Side-chain changes in a minibinder against a bacterial glyoxalase-family protein

The site on this bacterial glyoxalase/bleomycin resistance protein/dioxygenase poses a mixed chemical problem. Aromatic and aliphatic side chains lie beside acidic ones, flanked by loops rich in glycine and histidine. A binder has to cover that surface while compensating any polar group it takes out of water.

The target sequence: MSNQFVWVDIPVVDLDRAIAFYSSVLTGTVSREGGPGFFFGLLPHADHGVSGCLYQPGPDNAPSRHGPLIYLNATGRLREAVQAVQDHGGSVIQAVHQIGEHGWRAIVIDSEGNRIALHAPTV

The starting minibinder, 90 residues long: SRELIDPFSLRLSSTRRLFIDAYREGGKIILVVEIKDKNGNVLAKLVVSADEDDPKALKKYVKAIRKFLRENGQLLFFFPVIFWLEALSQ

Structure prediction before any mutation:
């Protein structure tokens, strides 16, 4: 059985600002991809892994503090990633804390206004 | 007389990149889809075309590119390609 998550689209207001934010926060660089008419930021991913994009939405979506909470991988660098959030125009809603046997997380707001989680199995 | 479809590129992995080039010829739009390695070697290629005025052209391109990406283990990149094709067809 395969995992149920296959792709994620994260709405952003300023693509280059979001690329800089996520490139500092995630392990790996967000690349600017596509072409005229539709440029997007491709989230770093392992070969054959799940990935996603930062994109400027139409009227049916916007950055939000509400809705699904996406957990992004910060294995081996959770505290560093949280510092990068603060350094690159985000804010921290819940500082690094343990989530039972499932590891550690922080809940943050990205540079665009999205609420996201950063997760690591250990700190 | 002029190009209706702009080029598209997308990193698939640390060693692979997707390119889609578009050509207008004889009332058709032709998409040339290639996966290249770091050295520019073409590892896989698809050519698909449709009449410029075919109302089903977008569906044809999407179907062919989705199959191509699946056959090359790259199906997850299907979504940004569709968004670009939709934007381009306007």
């Amino acid at each position: 059985m395969s995992n149920q998550f296959v792709w994620v689209d994260i709405p952003v207001v300023d693509l280059d600002r979001a690329i800089a934010f996520y490139s500092s926060v995630l392990t790996g660089t967000v690349s600017r991809e596509g072409g005229p008419g539709f440029f997007f930021g491709l989230l770093p991913h392992a070969d054959h892994g799940v990935s996603g994009c930062l994109y400027q939405p139409g009227p049916d979506n916007a950055p939000s503090r509400h809705g699904p909470l996406i957990y992004l991988n910060a294995t081996g660098r959770l505290r560093e990633a949280v510092q990068a959030v603060q350094d690159h125009g985000g804010s921290v809603i819940q500082a690094v804390h343990q989530i039972g046997e499932h590891g550690w997380r922080a809940i943050v707001i990205d540079s665009e206004g999205n609420r996201i989680a950063l997760h690591a199995p250990t700190v | 007389s002029r190009e209706l479809i702009d080029p598209f590129s997308l990193r698939l992995s640390s060693t692979r990149r997707l390119f889609i080039d578009a050509y207008r010829e004889g009332g058709k739009i032709i998409l040339v889809v290639e996966i290249k390695d770091k050295n520019g070697n073409v590892l896989a290629k698809l050519v698909v075309s449709a009449d410029e005025d075919d109302p089903k052209a977008l569906k044809k391109y999407v179907k062919a590119i989705r199959k191509f990406l699946r056959e090359n283990g790259q199906l997850l990149f299907f979504f940004p390609v569709i968004f670009w094709l939709e934007a381009l067809s306007q």

Every structure and every effect on binding described here was predicted by computation, and none was measured. At the start, the binder's first strand ran along target E33 and G34 and laid side chains on F40 and L42, while its second helix covered target V6, W7 and F38. Each variant was made from the best design so far, the current lead, and compared with it.

The first variant combined L76→M and F83→G in the binder's second helix, where the leucine had rested on target V6 and the phenylalanine on target F38. Its predicted grip on the target neither tightened nor loosened appreciably, and the starting design was kept. M76 only grazed target V6, W7 and G49, and G83 hardly reached F38. Perhaps neither original side chain contributed much, although opposing effects could have cancelled.

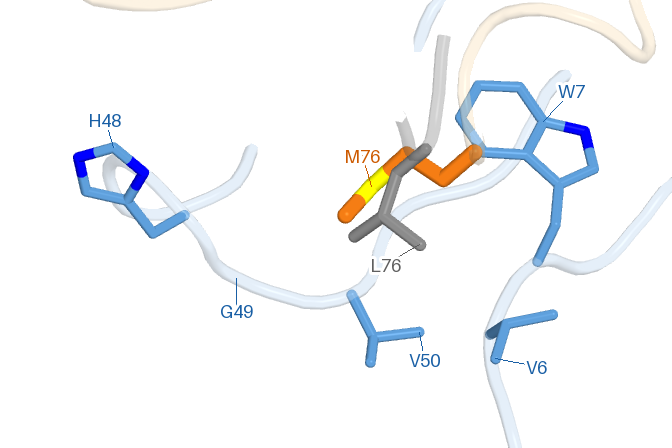
L76→M near target V6, W7 and G49, with the old side chain in gray, the new one in orange and target residues in blue. In every panel, a dashed line is a polar contact in that particular model; the text goes by what most predictions agree on, which may be fewer bonds.

Next came L10→M with F83→R. The leucine, in the first strand, had lain against target E33, F40 and L42, and the phenylalanine against F38. Benchmarked against the current lead, this variant ranked higher for predicted binding, and both changes were carried forward. M10 retained target E33 and F40, while R83 lay along target F38 and Y55 and formed a salt bridge with D9. Arginine plausibly suits aromatic rings beside an acid, though its share cannot be separated from the methionine's.

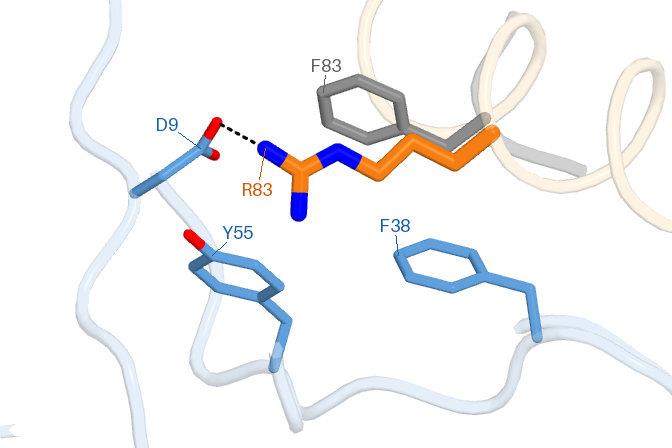
F83→R beside target D9, F38 and Y55.

L76→Q then replaced the helix leucine that touched target V6. Modelled binding rose, and the glutamine was kept. It hydrogen-bonded to the backbone of target G49, while binder M10 picked up target L42 and binder F79 reached target V6. An amide can satisfy a loop backbone as neither leucine nor methionine can, which probably explains the gain.

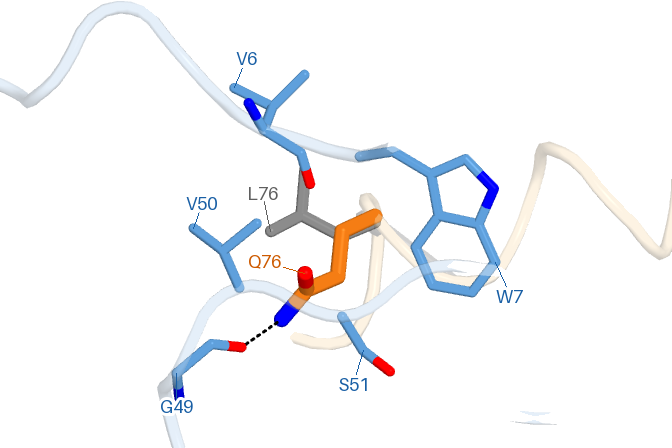
L76→Q among target V6, W7, G49 and S51.

S13→F put a ring in the first strand where serine had only brushed target D47. The predicted grip tightened, and this became the current lead. F13 settled against target H45, D47 and H48, likely covering loop surface that serine was too small to reach. Binder Q76 also gained packing on target W7 and a hydrogen bond to the S51 backbone. Binder P7 met target P36, although binder W84 lost its hydrogen bond to that residue's backbone.

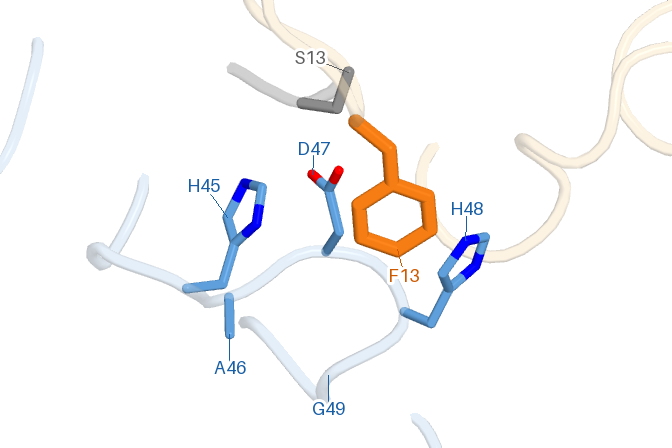
S13→F beside target H45, D47 and H48.

P7→Y exchanged the first-strand proline lying on target P36 for tyrosine. Against the current lead, it ranked far lower for predicted binding and was set aside. The variant could not be placed on the target with confidence, so there were no reliable contacts to explain the result.

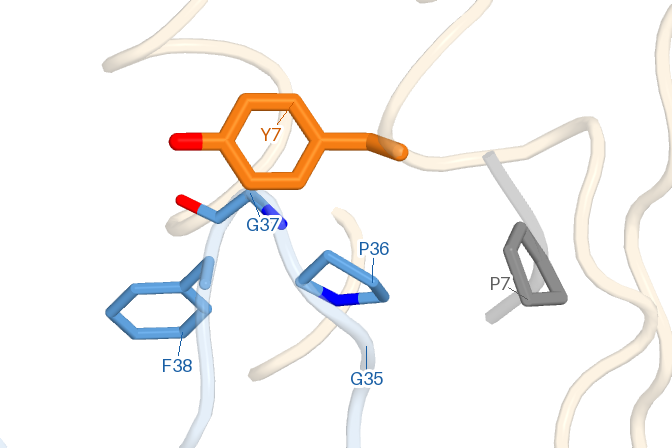
P7→Y laid onto the earlier design's pose, near target G35, P36 and G37.

F8→Q and W84→K replaced two aromatics at once, the strand phenylalanine on target G34 and F40 and the helix tryptophan on target G37 and F38. Computed binding dropped sharply. Q8 hydrogen-bonded to the backbone of target G35 and P36 but left F40, and K84 held only target F38. Binder Q76 also lost its bond to target S51. The new hydrogen bonds apparently could not repay the lost aromatic packing, though either change might have dominated.

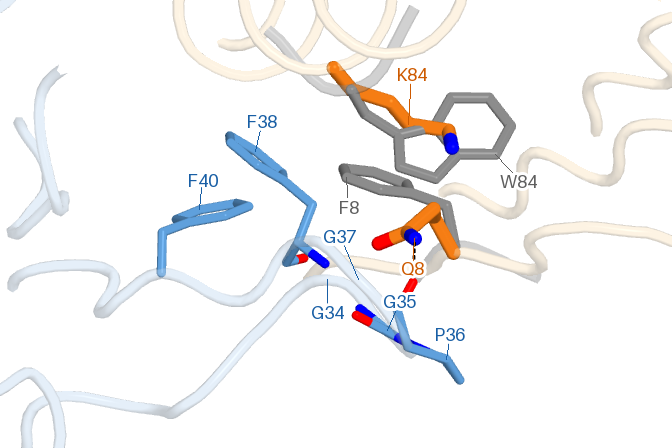
F8→Q and W84→K with target G34 through F38 and F40.

Another variant paired F8→V with R11→N, altering the ring on target G34 and F40 and an arginine then resting on target H45. Its modelled grip loosened greatly. V8 touched only target G34, and N11 hydrogen-bonded to target E33. Binder M10 slipped off target L42 as binder F77 moved onto it. Uncovering target F40 was common to this variant and the previous one, making it a plausible cause, though not an isolated one.

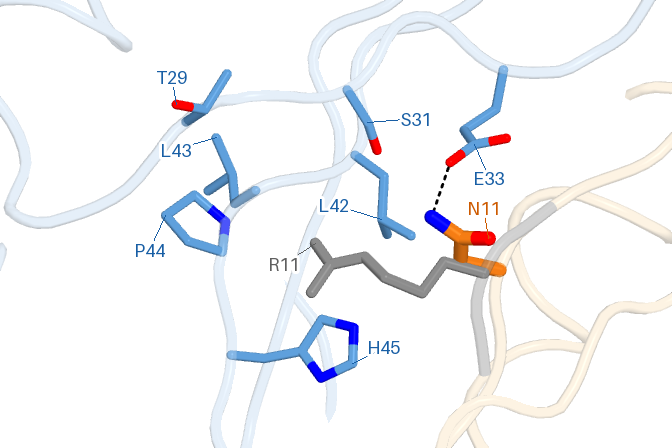
R11→N near target E33, L42 and H45.

F13→L substituted a branched side chain for the ring against target H45, D47 and H48. Set beside the current lead, it ranked far lower for expected binding, and no trustworthy placement emerged. With serine also inferior here, I would infer that this loop favors a broad, flat ring and that hydrophobicity alone is insufficient.

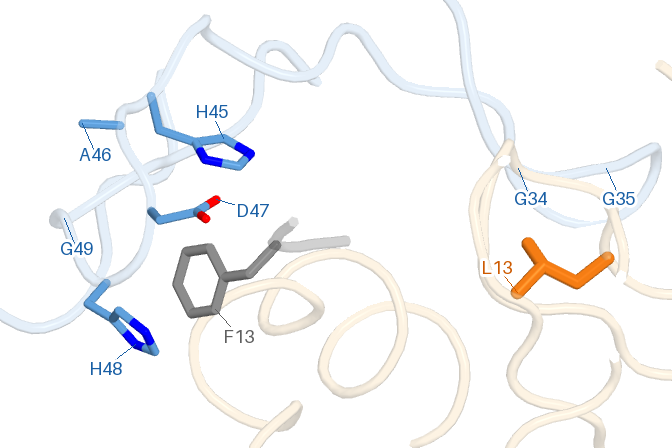
F13→L superimposed on the earlier design's pose, near target H45, D47 and H48.

F8→D and S9→A changed neighbours in the first strand, one packed on target G34 and F40, the other paired backbone to backbone with G34. Predicted binding fell steeply, and the binder's position became uncertain. Alanine can still make a backbone hydrogen bond, so suspicion falls mainly on putting a carboxylate beside target F40 and near the acidic E33.

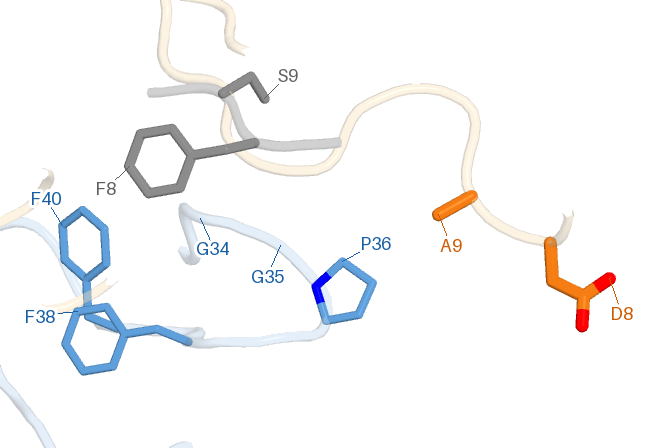
F8→D and S9→A laid onto the earlier design's pose, near target G34, G35 and F40.

L12→Q altered a strand residue that only skimmed target H45. The computed grip loosened greatly. Glutamine skimmed the same histidine, but binder Q76 lost its packing on target W7 and its bond to S51. The local contacts do not explain so large an effect; the leucine may have supported the binder's own fold.

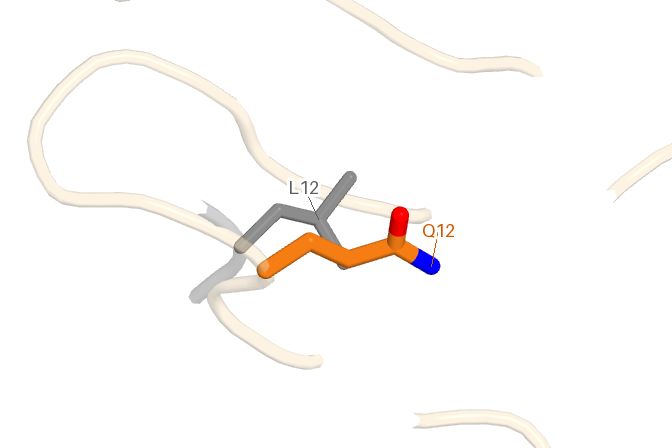
L12→Q, with no target residue close enough to be drawn.

P7→Y was then combined with F78→I. The proline had packed on target P36, while the phenylalanine, in the second helix, had no consistent target contact. Compared with the current lead, the pair ranked higher for predicted binding, and both were retained. Y7 lay on target P36, and I78 still made no steady contact. Binder F13 gained target G49, and binder W84 traded packing on target G37 for a bond to the P36 backbone. Since the tyrosine alone had fared so badly on the same lead, F78→I made the difference, perhaps by adjusting the binder's internal packing.

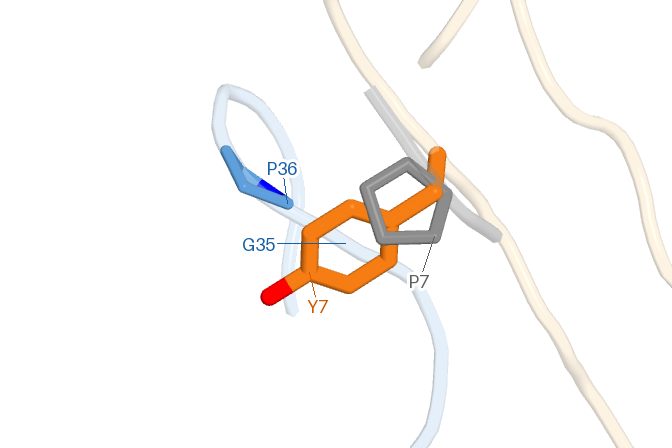
P7→Y beside target G35 and P36.

R17→V replaced the second-strand arginine that formed a salt bridge with target E33. Modelled binding dropped. Valine made no lasting target contact, and binder M10 came away from target E33 and L42, although binder R11 now packed on the glutamate. The charge pair probably contributed directly and helped seat the first strand.

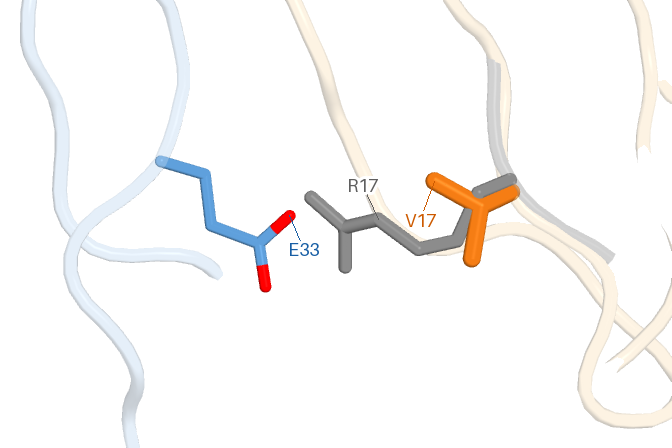
R17→V opposite target E33.

Y7→W and S14→R changed the tyrosine on target P36 and a loop serine that bonded to target D47 through both backbone and side chain. The predicted grip was essentially unchanged, so neither was adopted. The new tryptophan spread over target G35, P36 and F39, while R14 kept only the backbone bond to target D47. Extra packing may have offset the lost hydrogen bond.

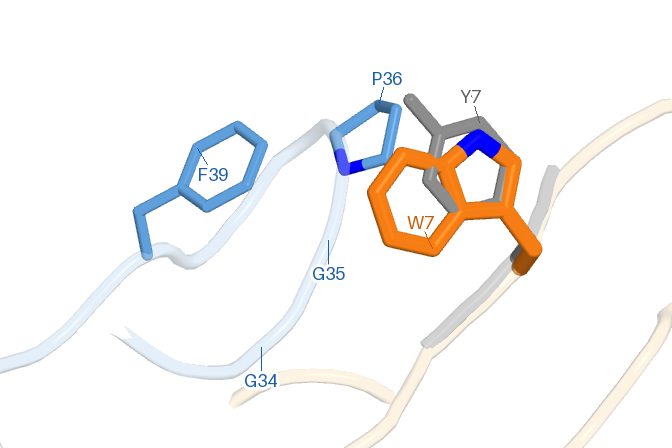
Binder Y7→W near target G35, P36 and F39.

A87→L enlarged the helix alanine that sat against target G37. This variant ranked below the current lead for computed binding. Leucine packed on target F38 instead, and binder W84 lost its bond to the target P36 backbone. A small side chain likely lets the helix approach this loop more closely.

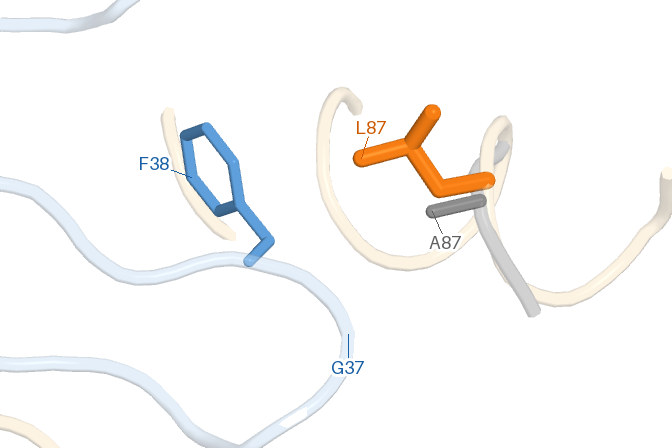
A87→L beside target G37 and F38.

D6→A trimmed a first-strand aspartate that made only glancing contact with target P36. Expected binding declined. Alanine had no steady contact, and binder F13, W84 and A87 lost their respective links to target G49, P36 and G37. Such scattered losses suggest an indirect role for the aspartate, perhaps in positioning the strand.

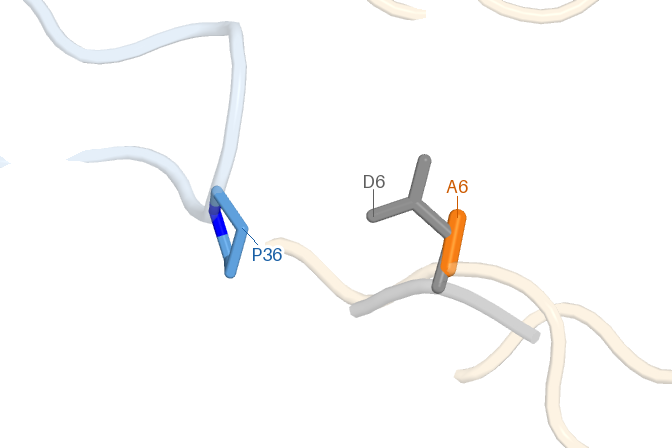
D6→A near target P36.

S14→Y and R83→W replaced the serine bonded to target D47 and the arginine engaging target D9, F38 and Y55. The modelled grip held about steady, and the current lead stayed. Y14 kept the backbone bond, packed on target D47 and H48, and hydrogen-bonded to H48. W83 covered both target rings and hydrogen-bonded to D9, apparently reproducing much of arginine's role. Any gains may have been offset as binder R11 lost its backbone bond to target E33.

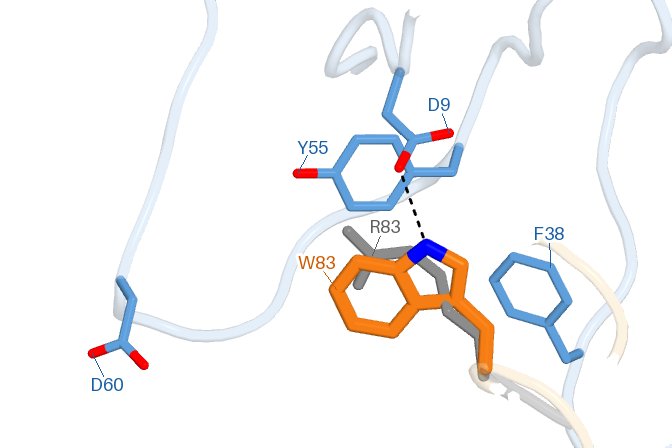
R83→W among target D9, F38 and Y55.

Q76→Y and R83→I changed two polar helix residues. The glutamine had touched target W7 and bonded to the G49 and S51 backbones, and the arginine had joined target D9, F38 and Y55. Benchmarked against the current lead, the variant ranked lower for predicted binding. Y76 packed only on target V6 and I83 only on target F38, much like the starting residues. Losing the polar interactions at both positions is the likely reason, in unknown proportions.

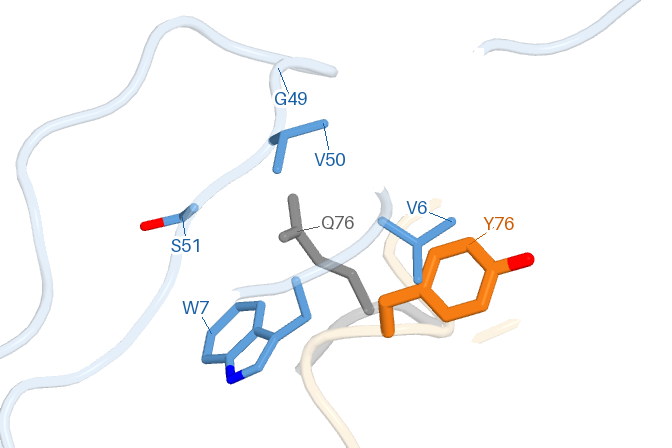
Q76→Y near target V6, W7, G49 and S51.

Y7→E and A87→V altered the residues lying on target P36 and G37, respectively. Computed binding dropped. E7 merely grazed target G34 through P36, V87 shifted onto target F38, and binder W84 again lost its bond to target P36. The valine echoed leucine at this position, though removing the tyrosine ring may also have cost something.

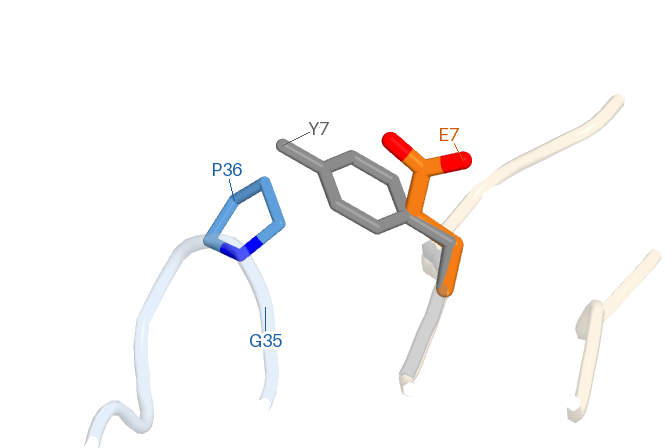
Y7→E beside target G35 and P36.

D6→L and M10→W changed the aspartate at the edge of target P36 and the methionine across target E33, F40 and L42. The predicted grip loosened markedly. L6 found no stable contact, W10 kept target E33 and F40 but lost L42, and binder F8 moved off target F40 toward G35 and F38. The bulky indole may have displaced that phenylalanine, but replacing the aspartate had already been costly by itself.

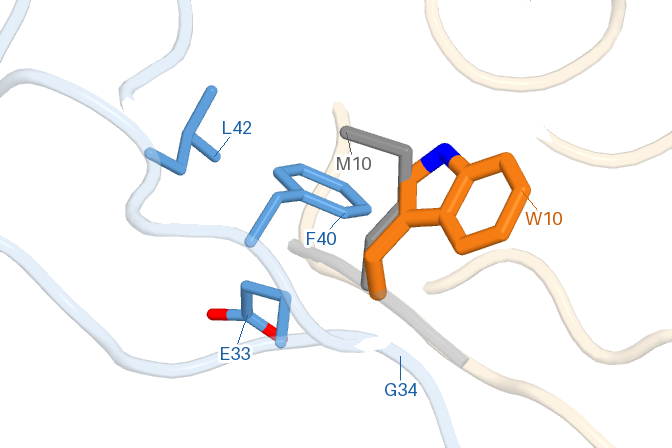
M10→W among target E33, F40 and L42.

The best design overall was the one that emerged from P7→Y with F78→I, also carrying L10→M, S13→F, L76→Q and F83→R. It ranked far above the start for predicted binding, with a confidently modelled interface.

Its sequence: SRELIDYFSMRLFSTRRLFIDAYREGGKIILVVEIKDKNGNVLAKLVVSADEDDPKALKKYVKAIRKFLRENGQLQFIFPVIRWLEALSQ

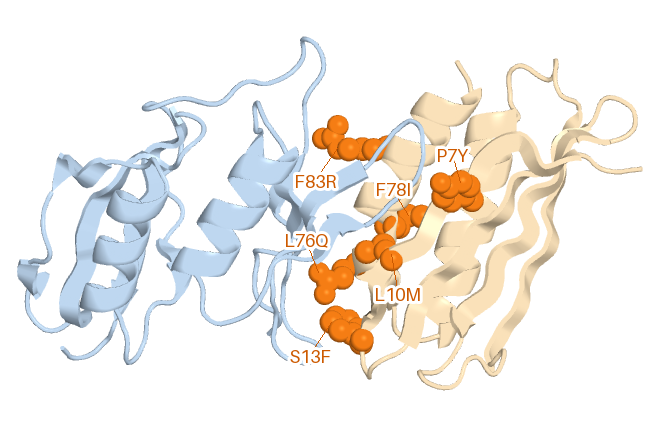
The whole final complex, with the target in pale blue, the binder in pale orange and side chains that differ from the start as orange spheres.

The predictions favored a binder that covers this target's aromatic surface and also pairs with its acids and loop backbones. Along the first strand, that meant a ring at position 8 over target F40, a moderately sized hydrophobic residue such as methionine at 10, and a ring at 13 against the target's histidine loop. Backbone hydrogen bonds from binder positions 9 and 11 held target G34 and E33, with arginine at 17 pairing with that glutamate and serine at 14 bonding to target D47. Tyrosine at binder position 7 was favored only alongside isoleucine at 78.

On the second helix, the predictions favored glutamine at 76 for the target G49 and S51 backbones, and a side chain at 83 that can both lie on target F38 and Y55 and donate a hydrogen bond to D9, as arginine and tryptophan did. Binder F77, F79 and P80 covered target W7 but were never varied, while binder W84 and a small A87 fitted the glycine-rich loop. The models argued against removing the rings at binder positions 8 and 13, giving up the salt bridge at 17, or adding bulk at 87 and possibly 10. They also favored leaving binder D6 and L12 in place, even though both hardly touched the target.